# Designing a minibinder against an Aspergillus Ecp2 domain protein

The target is an Ecp2 effector protein domain-containing protein from Aspergillus.

Target sequence: MVSIKSALVTLALSTTALAGVRCGSSELEAPKDQLQQCIDELHARDQELCTVPAGQLNMGFVHIGTAMITGVHNDGNTEEDTSSWCGHVADAAQEILDQCGGDKDTVSGSNEAYGNGNLSVNLIYRDEDGPDT

Starting binder sequence: SMSPEELIEELKKLKQQLEEQGLTIEAKMAQKWIDAVEEAKKNGSPRRLAVKVYIAEQILDVLKKIYARAQQ

Backbone model:
């Protein structure tokens, strides 16, 4: 009984990689407080489109300090934009922060934007000198 | 995940394949990320390199999908 209940709960929690949220490795992690500020900024832009433009595969949507939220065009259609409302990007980002952050001060991970499986959302450390995209 | 060297070699191979299919924009994207990983490998911290490798792996995966579709 205990092992069956524990296995079911553990399997549900341990299958986060299959549910869209994937937690990143420690060297990719950014400060949780700065990522929360990024999420809050995207929520303030709730009805703006967060777009990965045609001809690009990666876009930095927002960065604060050493934290960044990016989007990746999953299906590789370089002839069309892929977009989600920035509020939906923020919701996907919040799931990563909540599920991958735990008690740590830093977090990284990826998820799919709500309503658009072609747009992957990443929480990641900001490269100090490189392109955001 | 891939080492930076393995990733660069895969991107170079894919860039050539994309060029052979006339996918010039996509080949330039491959070259952009080759350059970014090479720069981080030469000049960056281990953390900067890890970030560049992570992003470039995402780009490699997407460019492989594009190439596969073009062969259909």
């Amino acid at each position: 009984m205990v092992s069956i209940k524990s296995a079911l709960v553990t399997l549900a929690l341990s299958t986060t990689a299959l549910a869209g949220v994937r937690c990143g490795s420690s060297e990719l992690e950014a400060p949780k407080d700065q990522l929360q500020q990024c999420i809050d900024e995207l929520h303030a832009r709730d009805q703006e489109l967060c777009t990965v433009p045609a001809g690009q595969l990666n876009m930095g949507f927002v960065h604060i300090g050493t934290a960044m939220i990016t989007g990746v065009h999953n299906d590789g259609n370089t002839e069309e934009d892929t977009s989600s409302w920035c509020g939906h990007v923020a919701d996907a980002a919040q799931e990563i922060l909540d599920q991958c952050g735990g008690d740590k001060d830093t977090v990284s991970g990826s998820n799919e934007a709500y309503g658009n499986g072609n747009l992957s959302v990443n929480l990641i450390y900001r490269d100090e000198d490189g392109p955001d995209t | 995940s891939m080492s930076p060297e393995e990733l660069i070699e895969e991107l170079k191979k894919l860039k050539q394949q994309l060029e052979e299919q006339g996918l010039t924009i996509e080949a330039k994207m491959a070259q952009k990320w080759i350059d970014a990983v090479e720069e981080a490998k030469k000049n960056g911290s281990p953390r900067r390199l890890a970030v560049k490798v992570y992003i470039a792996e995402q780009i490699l995966d997407v460019l492989k999908k594009i190439y596969a579709r073009a062969q259909q």

All structures and effects on binding described here are computed, and none has been tested experimentally.

1. How does A36K+V62A in the starting binder change binding to the target? It boosts predicted binding. In the binder's third helix, V62 touches target L57 and N74. The smaller alanine keeps only L57, which binder I66 now reaches too, while binder R48 gains a salt bridge to target E128. Position 36, in the second helix, has no lasting contact before or after, but neither swap is tested alone. This variant becomes the parent, the design on which further swaps are made.

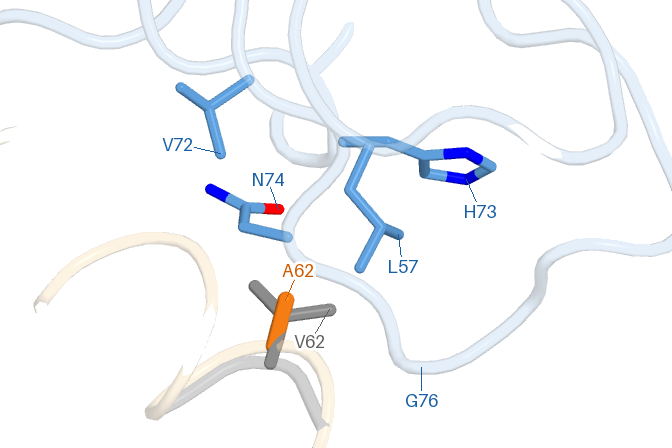
Binder swap V62A, with the old side chain in gray, the new one in orange, and target L57, V72, H73, N74 and G76 in blue. Here and below, any dashes link polar atoms that lie close in one sampled model; the description keeps to bonds found in a majority of the models.

2. Is the A50L variant a stronger binder than the parent, or a weaker one? A weaker one, by prediction. Alanine and leucine both rest against target E27 from the third helix, so the extra bulk finds no new partner, and binder I66 slips off target L57. A larger greasy group may be a poor neighbor for that acidic residue. The parent stays.

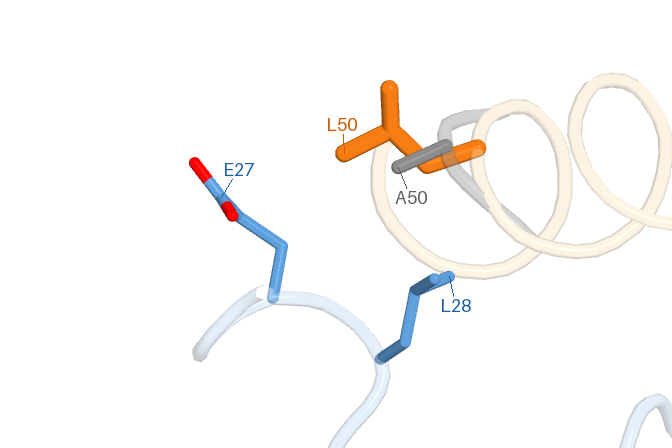
Binder swap A50L beside target E27 and L28.

3. Does I25N+R47Q hurt or help binding? It is predicted to hurt. Binder R47, in the third helix, lies against target Y125 and hydrogen-bonds to the backbone of target E27 and E29. Glutamine, shorter and neutral, keeps Y125 and E29 but loses E27. In the second helix, asparagine gives up the faint touch of I25 on target G55. Either loss could matter, and both swaps are dropped.

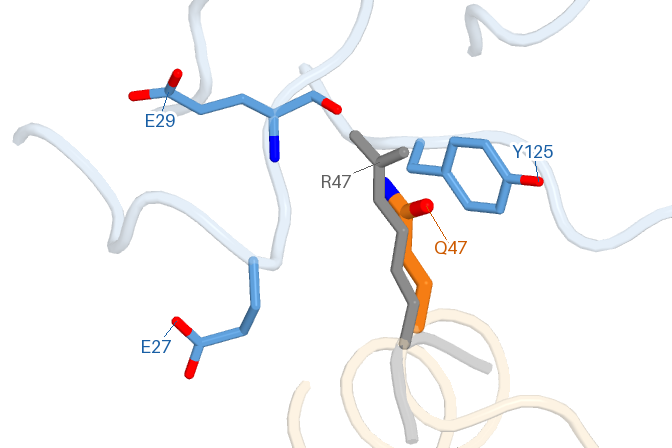
Binder swap R47Q with target E27, E29 and Y125.

4. What does R47F do to binding? It sharply erodes predicted binding, and the model no longer places the binder reliably. Phenylalanine might seem a natural partner for target Y125, but its ring cannot donate hydrogen bonds to the target backbone as arginine does. Since this swap comes alone, it shows that the predicted complex depends on position 47. The parent keeps R47.

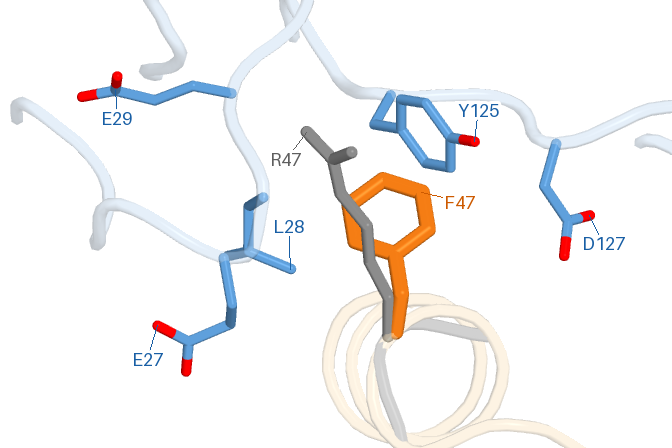
Binder swap R47F, laid onto the earlier design's pose, with target E27, L28, E29, Y125 and D127.

5. Which better describes the R48E variant, stronger or weaker than the parent? Weaker, in the model. Binder R48 leans on target D127 and forms a salt bridge with target E128. Glutamate loses both and sets a negative charge near D127. Repulsion from this acidic loop is the likely cause, and the swap is discarded.

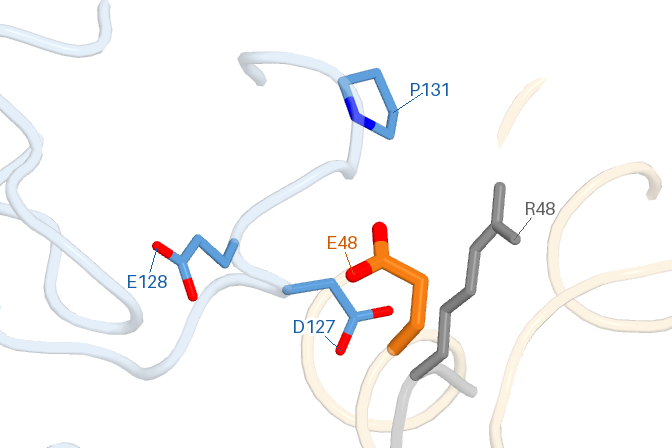
Binder swap R48E near target D127, E128 and P131.

6. Does I25F+R47A help or hurt? It hurts predicted binding badly, leaving no trustworthy arrangement of the complex. Alanine has neither arginine's reach toward target Y125 nor its hydrogen-bonding tip. That fits step 4, although the bulkier ring at binder position 25, near target G55, may share the blame. Neither swap is kept.

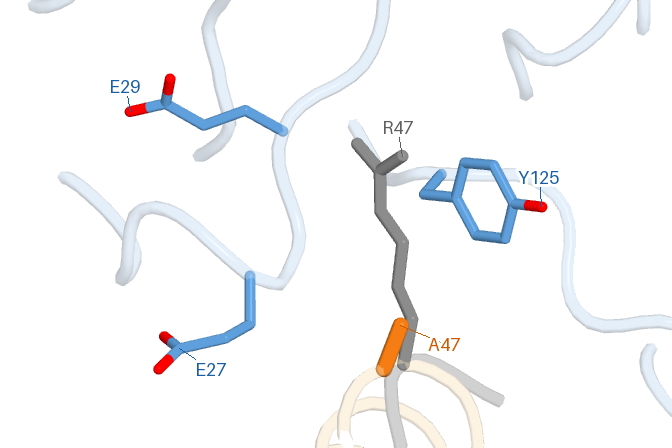
Binder swap R47A with target E27, E29 and Y125.

7. How does I66F change binding? It gives a large predicted boost. Late in the third helix, I66 touches target L57 and G76, whereas phenylalanine lies on G76 and N77. Glycine leaves the backbone exposed, which may suit a flat ring. The wider interface shifts too: binder I25 meets target T78, and binder W33 and I55 meet target N58, though binder K65 and R69 lose hydrogen bonds to the target backbone. The gain may owe as much to this resettling as to the ring itself. This variant is the new parent.

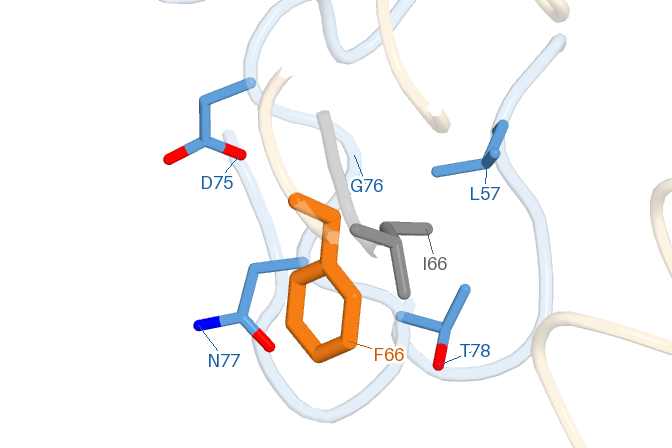
Binder swap I66F with target L57, D75, G76, N77 and T78.

8. Is E26Y+I59L a stronger binder than this parent, or a weaker one? It is predicted to be far weaker. Binder E26, in the second helix, nestles against target T78 and hydrogen-bonds to it, despite the like charge of target E79 nearby. Tyrosine merely grazes those residues. In the third helix, L59 touches target L57 just as I59 does. The lost grip on T78 is the more visible suspect, but the swaps are not separated. The parent stands.

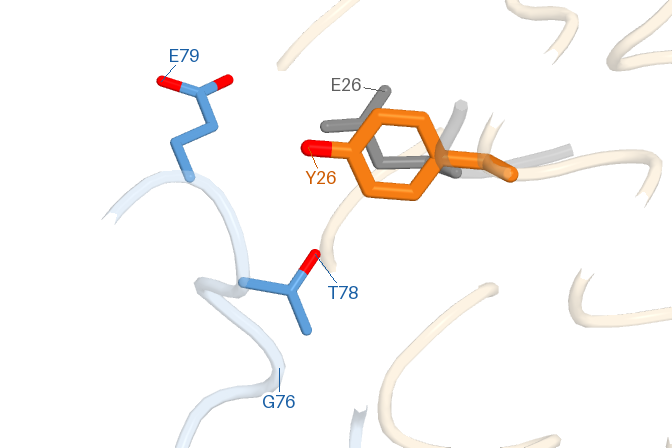
Binder swap E26Y near target G76, T78 and E79.

9. Does K36Q+R48E hurt or help? The prediction is that it hurts. In the current parent, binder K36 forms a salt bridge with target D132, and binder R48 forms one with target D127. Glutamine makes no lasting contact, and glutamate again brings like charge close to D127. R48E is unfavorable alone in step 5, so the cost of K36Q remains uncertain. Both are dropped.

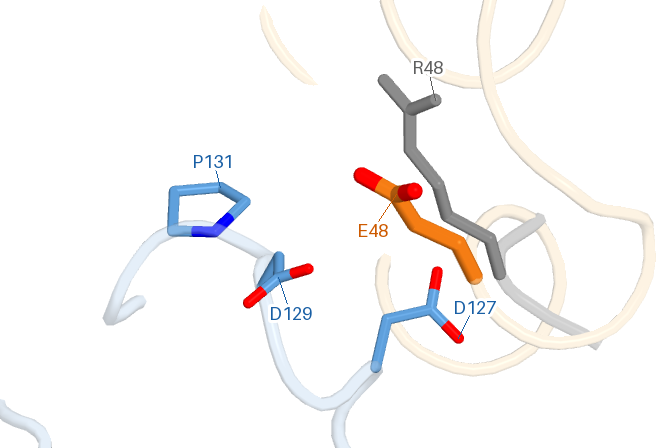
Binder swap R48E near target D127, D129 and P131.

10. What does K65S do to binding? It leaves predicted binding about as it is. In this parent, the third-helix lysine only brushes target N74 and D75, and serine does the same, so there is probably little to lose. The salt bridge from binder K36 to target D132 also disappears with no clear net cost. The parent keeps K65.

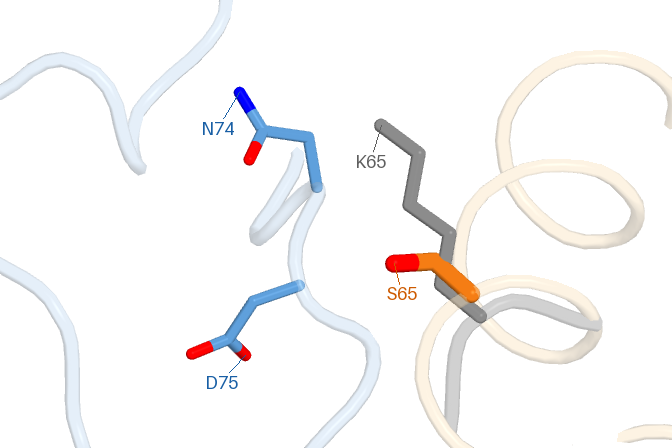
Binder swap K65S beside target N74 and D75.

11. Which better describes W33F+L63Q, stronger or weaker? Weaker, as computed. Binder W33 rests on target N58 from the second helix, and the smaller phenylalanine hardly reaches it. In the third helix, Q63 still touches target L57, but offers a polar amide where leucine offers a hydrophobic match. Both changes plausibly loosen the fit, despite a new salt bridge from binder R69 to target D75. Neither is carried forward.

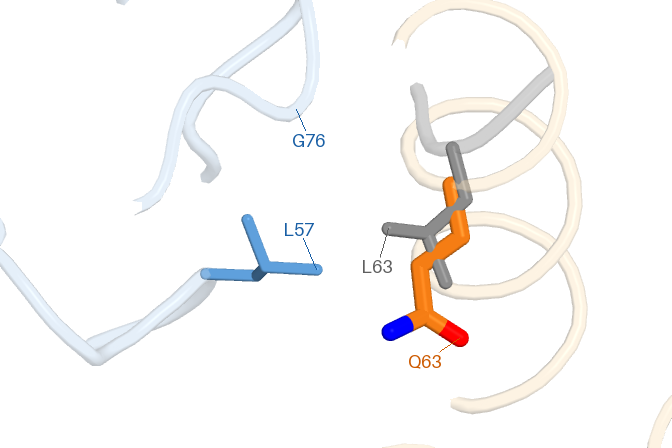
Binder swap L63Q with target L57 and G76.

12. Does E26D+L63A help or hurt? It hurts greatly in the prediction. Aspartate preserves the binder's hydrogen bond and contact with target T78, while alanine all but loses target L57. Farther off, binder Y54 stops packing against target N122. Uncovering L57 is a reasonable explanation, though the shorter acid could also pull the binder out of position. The parent is unchanged.

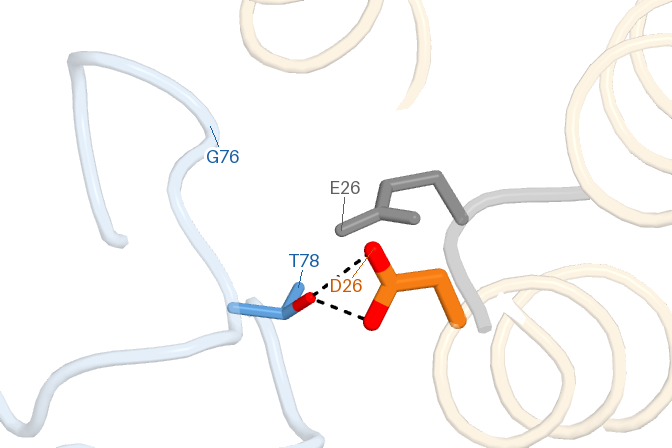
Binder swap E26D with target G76 and T78.

13. How does I25T+M29E change binding? It improves predicted binding. Both positions lie in the second helix. Binder T25 keeps isoleucine's contact with target T78 and adds target G55. Binder E29 lies along target Q56 and L57 as methionine does, and also hydrogen-bonds to the L57 backbone. Polar side chains seem to suit this stretch, though the credit belongs to the pair. This variant becomes the parent.

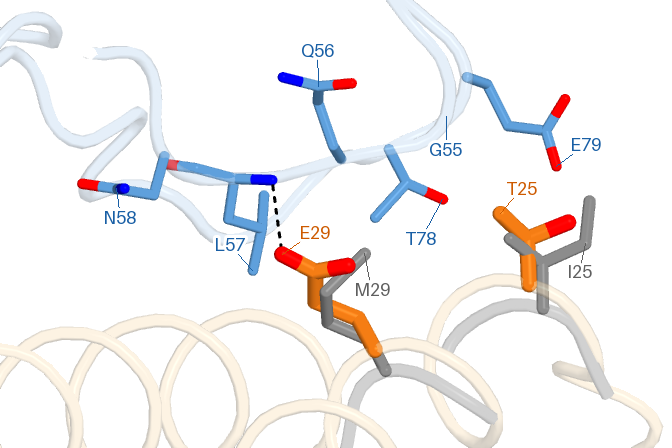
Binder swaps M29E and I25T with target G55, Q56, L57, N58, T78 and E79.

14. Is R47Y+Q58E stronger or weaker than the new parent? Far weaker by prediction, with no dependable placement on the target. Tyrosine replaces the binder arginine that bonds to the backbone of target E27, echoing the aromatic swap in step 4. Binder Q58, midway along the third helix, touches target V72 and hydrogen-bonds to target N122. Glutamate adds a charge there and removes the amide's donor, but its own effect cannot be separated. Both swaps are discarded.

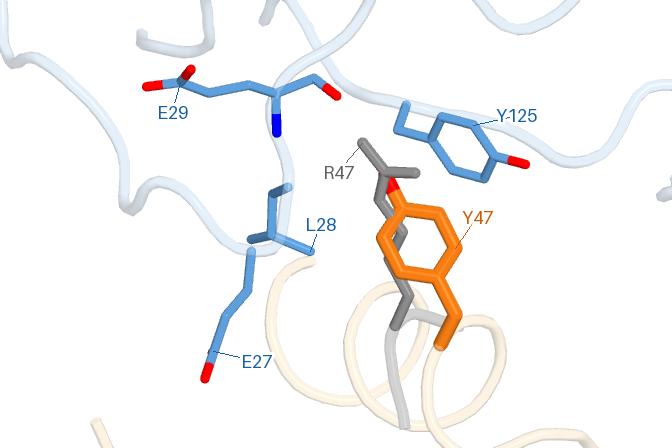
Binder swap R47Y with target E27, L28, E29 and Y125.

15. Does E26I+F66I hurt or help? It hurts predicted binding severely. Binder I26 touches target L57 and T78 but cannot hydrogen-bond to T78. Binder I66 trades target N77 for L57 and T78, and binder R69 loses its hold on target D75. The added hydrophobic contact evidently does not make up for the losses. Undoing step 7 and removing the polar group at 26 may both contribute. The parent stays.

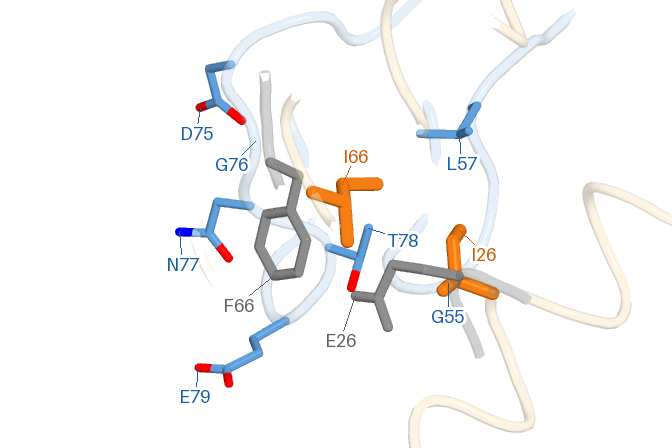
Binder swaps F66I and E26I with target G55, L57 and the loop from D75 to E79.

16. What does R48H+F66A do to binding? It leaves predicted binding roughly level. Binder H48 rests on target D127 instead of E128, without bringing in a negative charge. Binder A66 keeps target G76 and loses N77, while binder K65 gains contact with target D75 and a hydrogen bond to the backbone of target N74. These gains may compensate, or one swap may offset the other. Either way, the ring at 66 is not indispensable. The parent is retained.

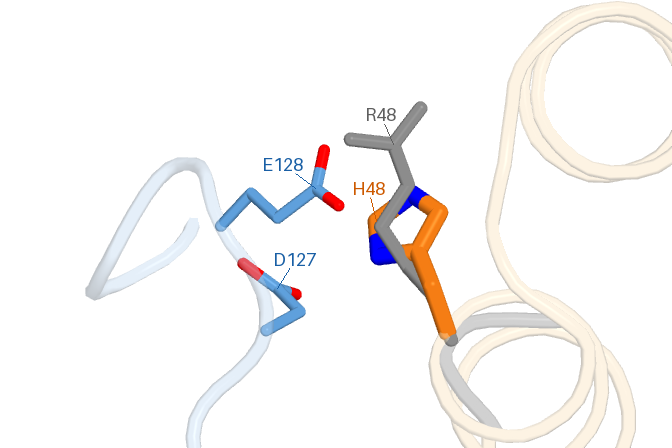
Binder swap R48H beside target D127 and E128.

17. Which better describes K52I+A62V, stronger or weaker? Much weaker, according to the model. In the third helix, isoleucine abolishes the salt bridge between binder K52 and target E128. Binder V62 touches target H73 where alanine touches N74, and binder T25 and E26 both let go of target T78. Valine may wedge this region apart, which would agree with step 1, but neither step isolates it. Both swaps are dropped.

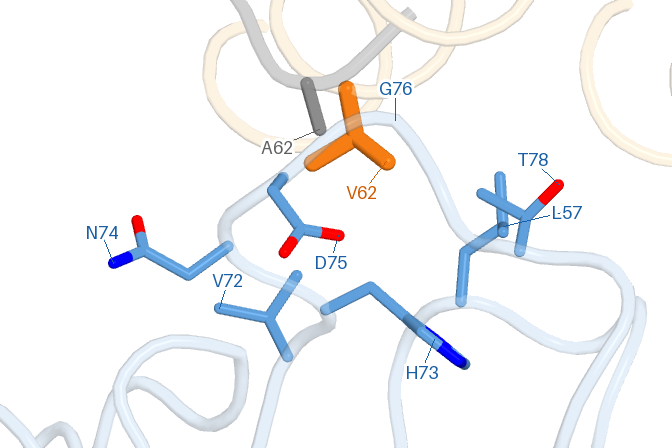
Binder swap A62V with target L57, V72, H73, N74, D75, G76 and T78.

The best design is the parent from step 13, carrying I25T+M29E+A36K+V62A+I66F. Its interface is confidently modelled, and it is predicted to bind far better than the starting binder.

Final binder sequence: SMSPEELIEELKKLKQQLEEQGLTTEAKEAQKWIDKVEEAKKNGSPRRLAVKVYIAEQILDALKKFYARAQQ

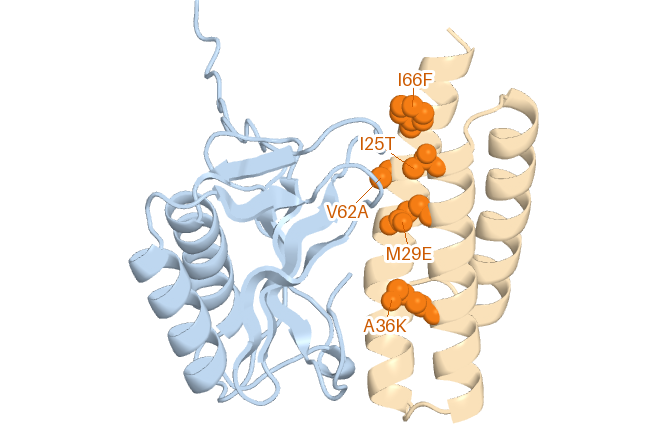
The final complex, with the target in pale blue, the binder in pale orange, and side chains that differ from the start as orange spheres.

What does this target want from a binder? The predictions most clearly favor arginine at binder position 47, lying on target Y125 and bonding to the backbone near E27. Every variant with an aromatic residue or alanine there loses its reliable placement. Nearby, they favor a small residue at 50 and no acid at 48, which faces target D127 and E128. The best design also keeps K52 paired with that acidic loop.

In the middle of the interface, binder V51, Y54, I55 and Q58 cover target L28, V72, N122, I124 and Y125, though none is tested alone. The predictions favor keeping hydrophobic I59 and L63 against target L57, and the large W33 ring on target N58, with the caution that this evidence comes from paired swaps.

Around the target loop from N74 to T78, they favor alanine over valine at binder position 62 and phenylalanine over isoleucine at 66. Alanine at 66 is tolerated alongside R48H, and serine can replace K65. On the second helix, they favor polar side chains: T25 and E26 against target T78, and E29 bonding to the backbone of target L57. Replacing E26 with a bulky or greasy residue is best avoided, even with a like charge nearby.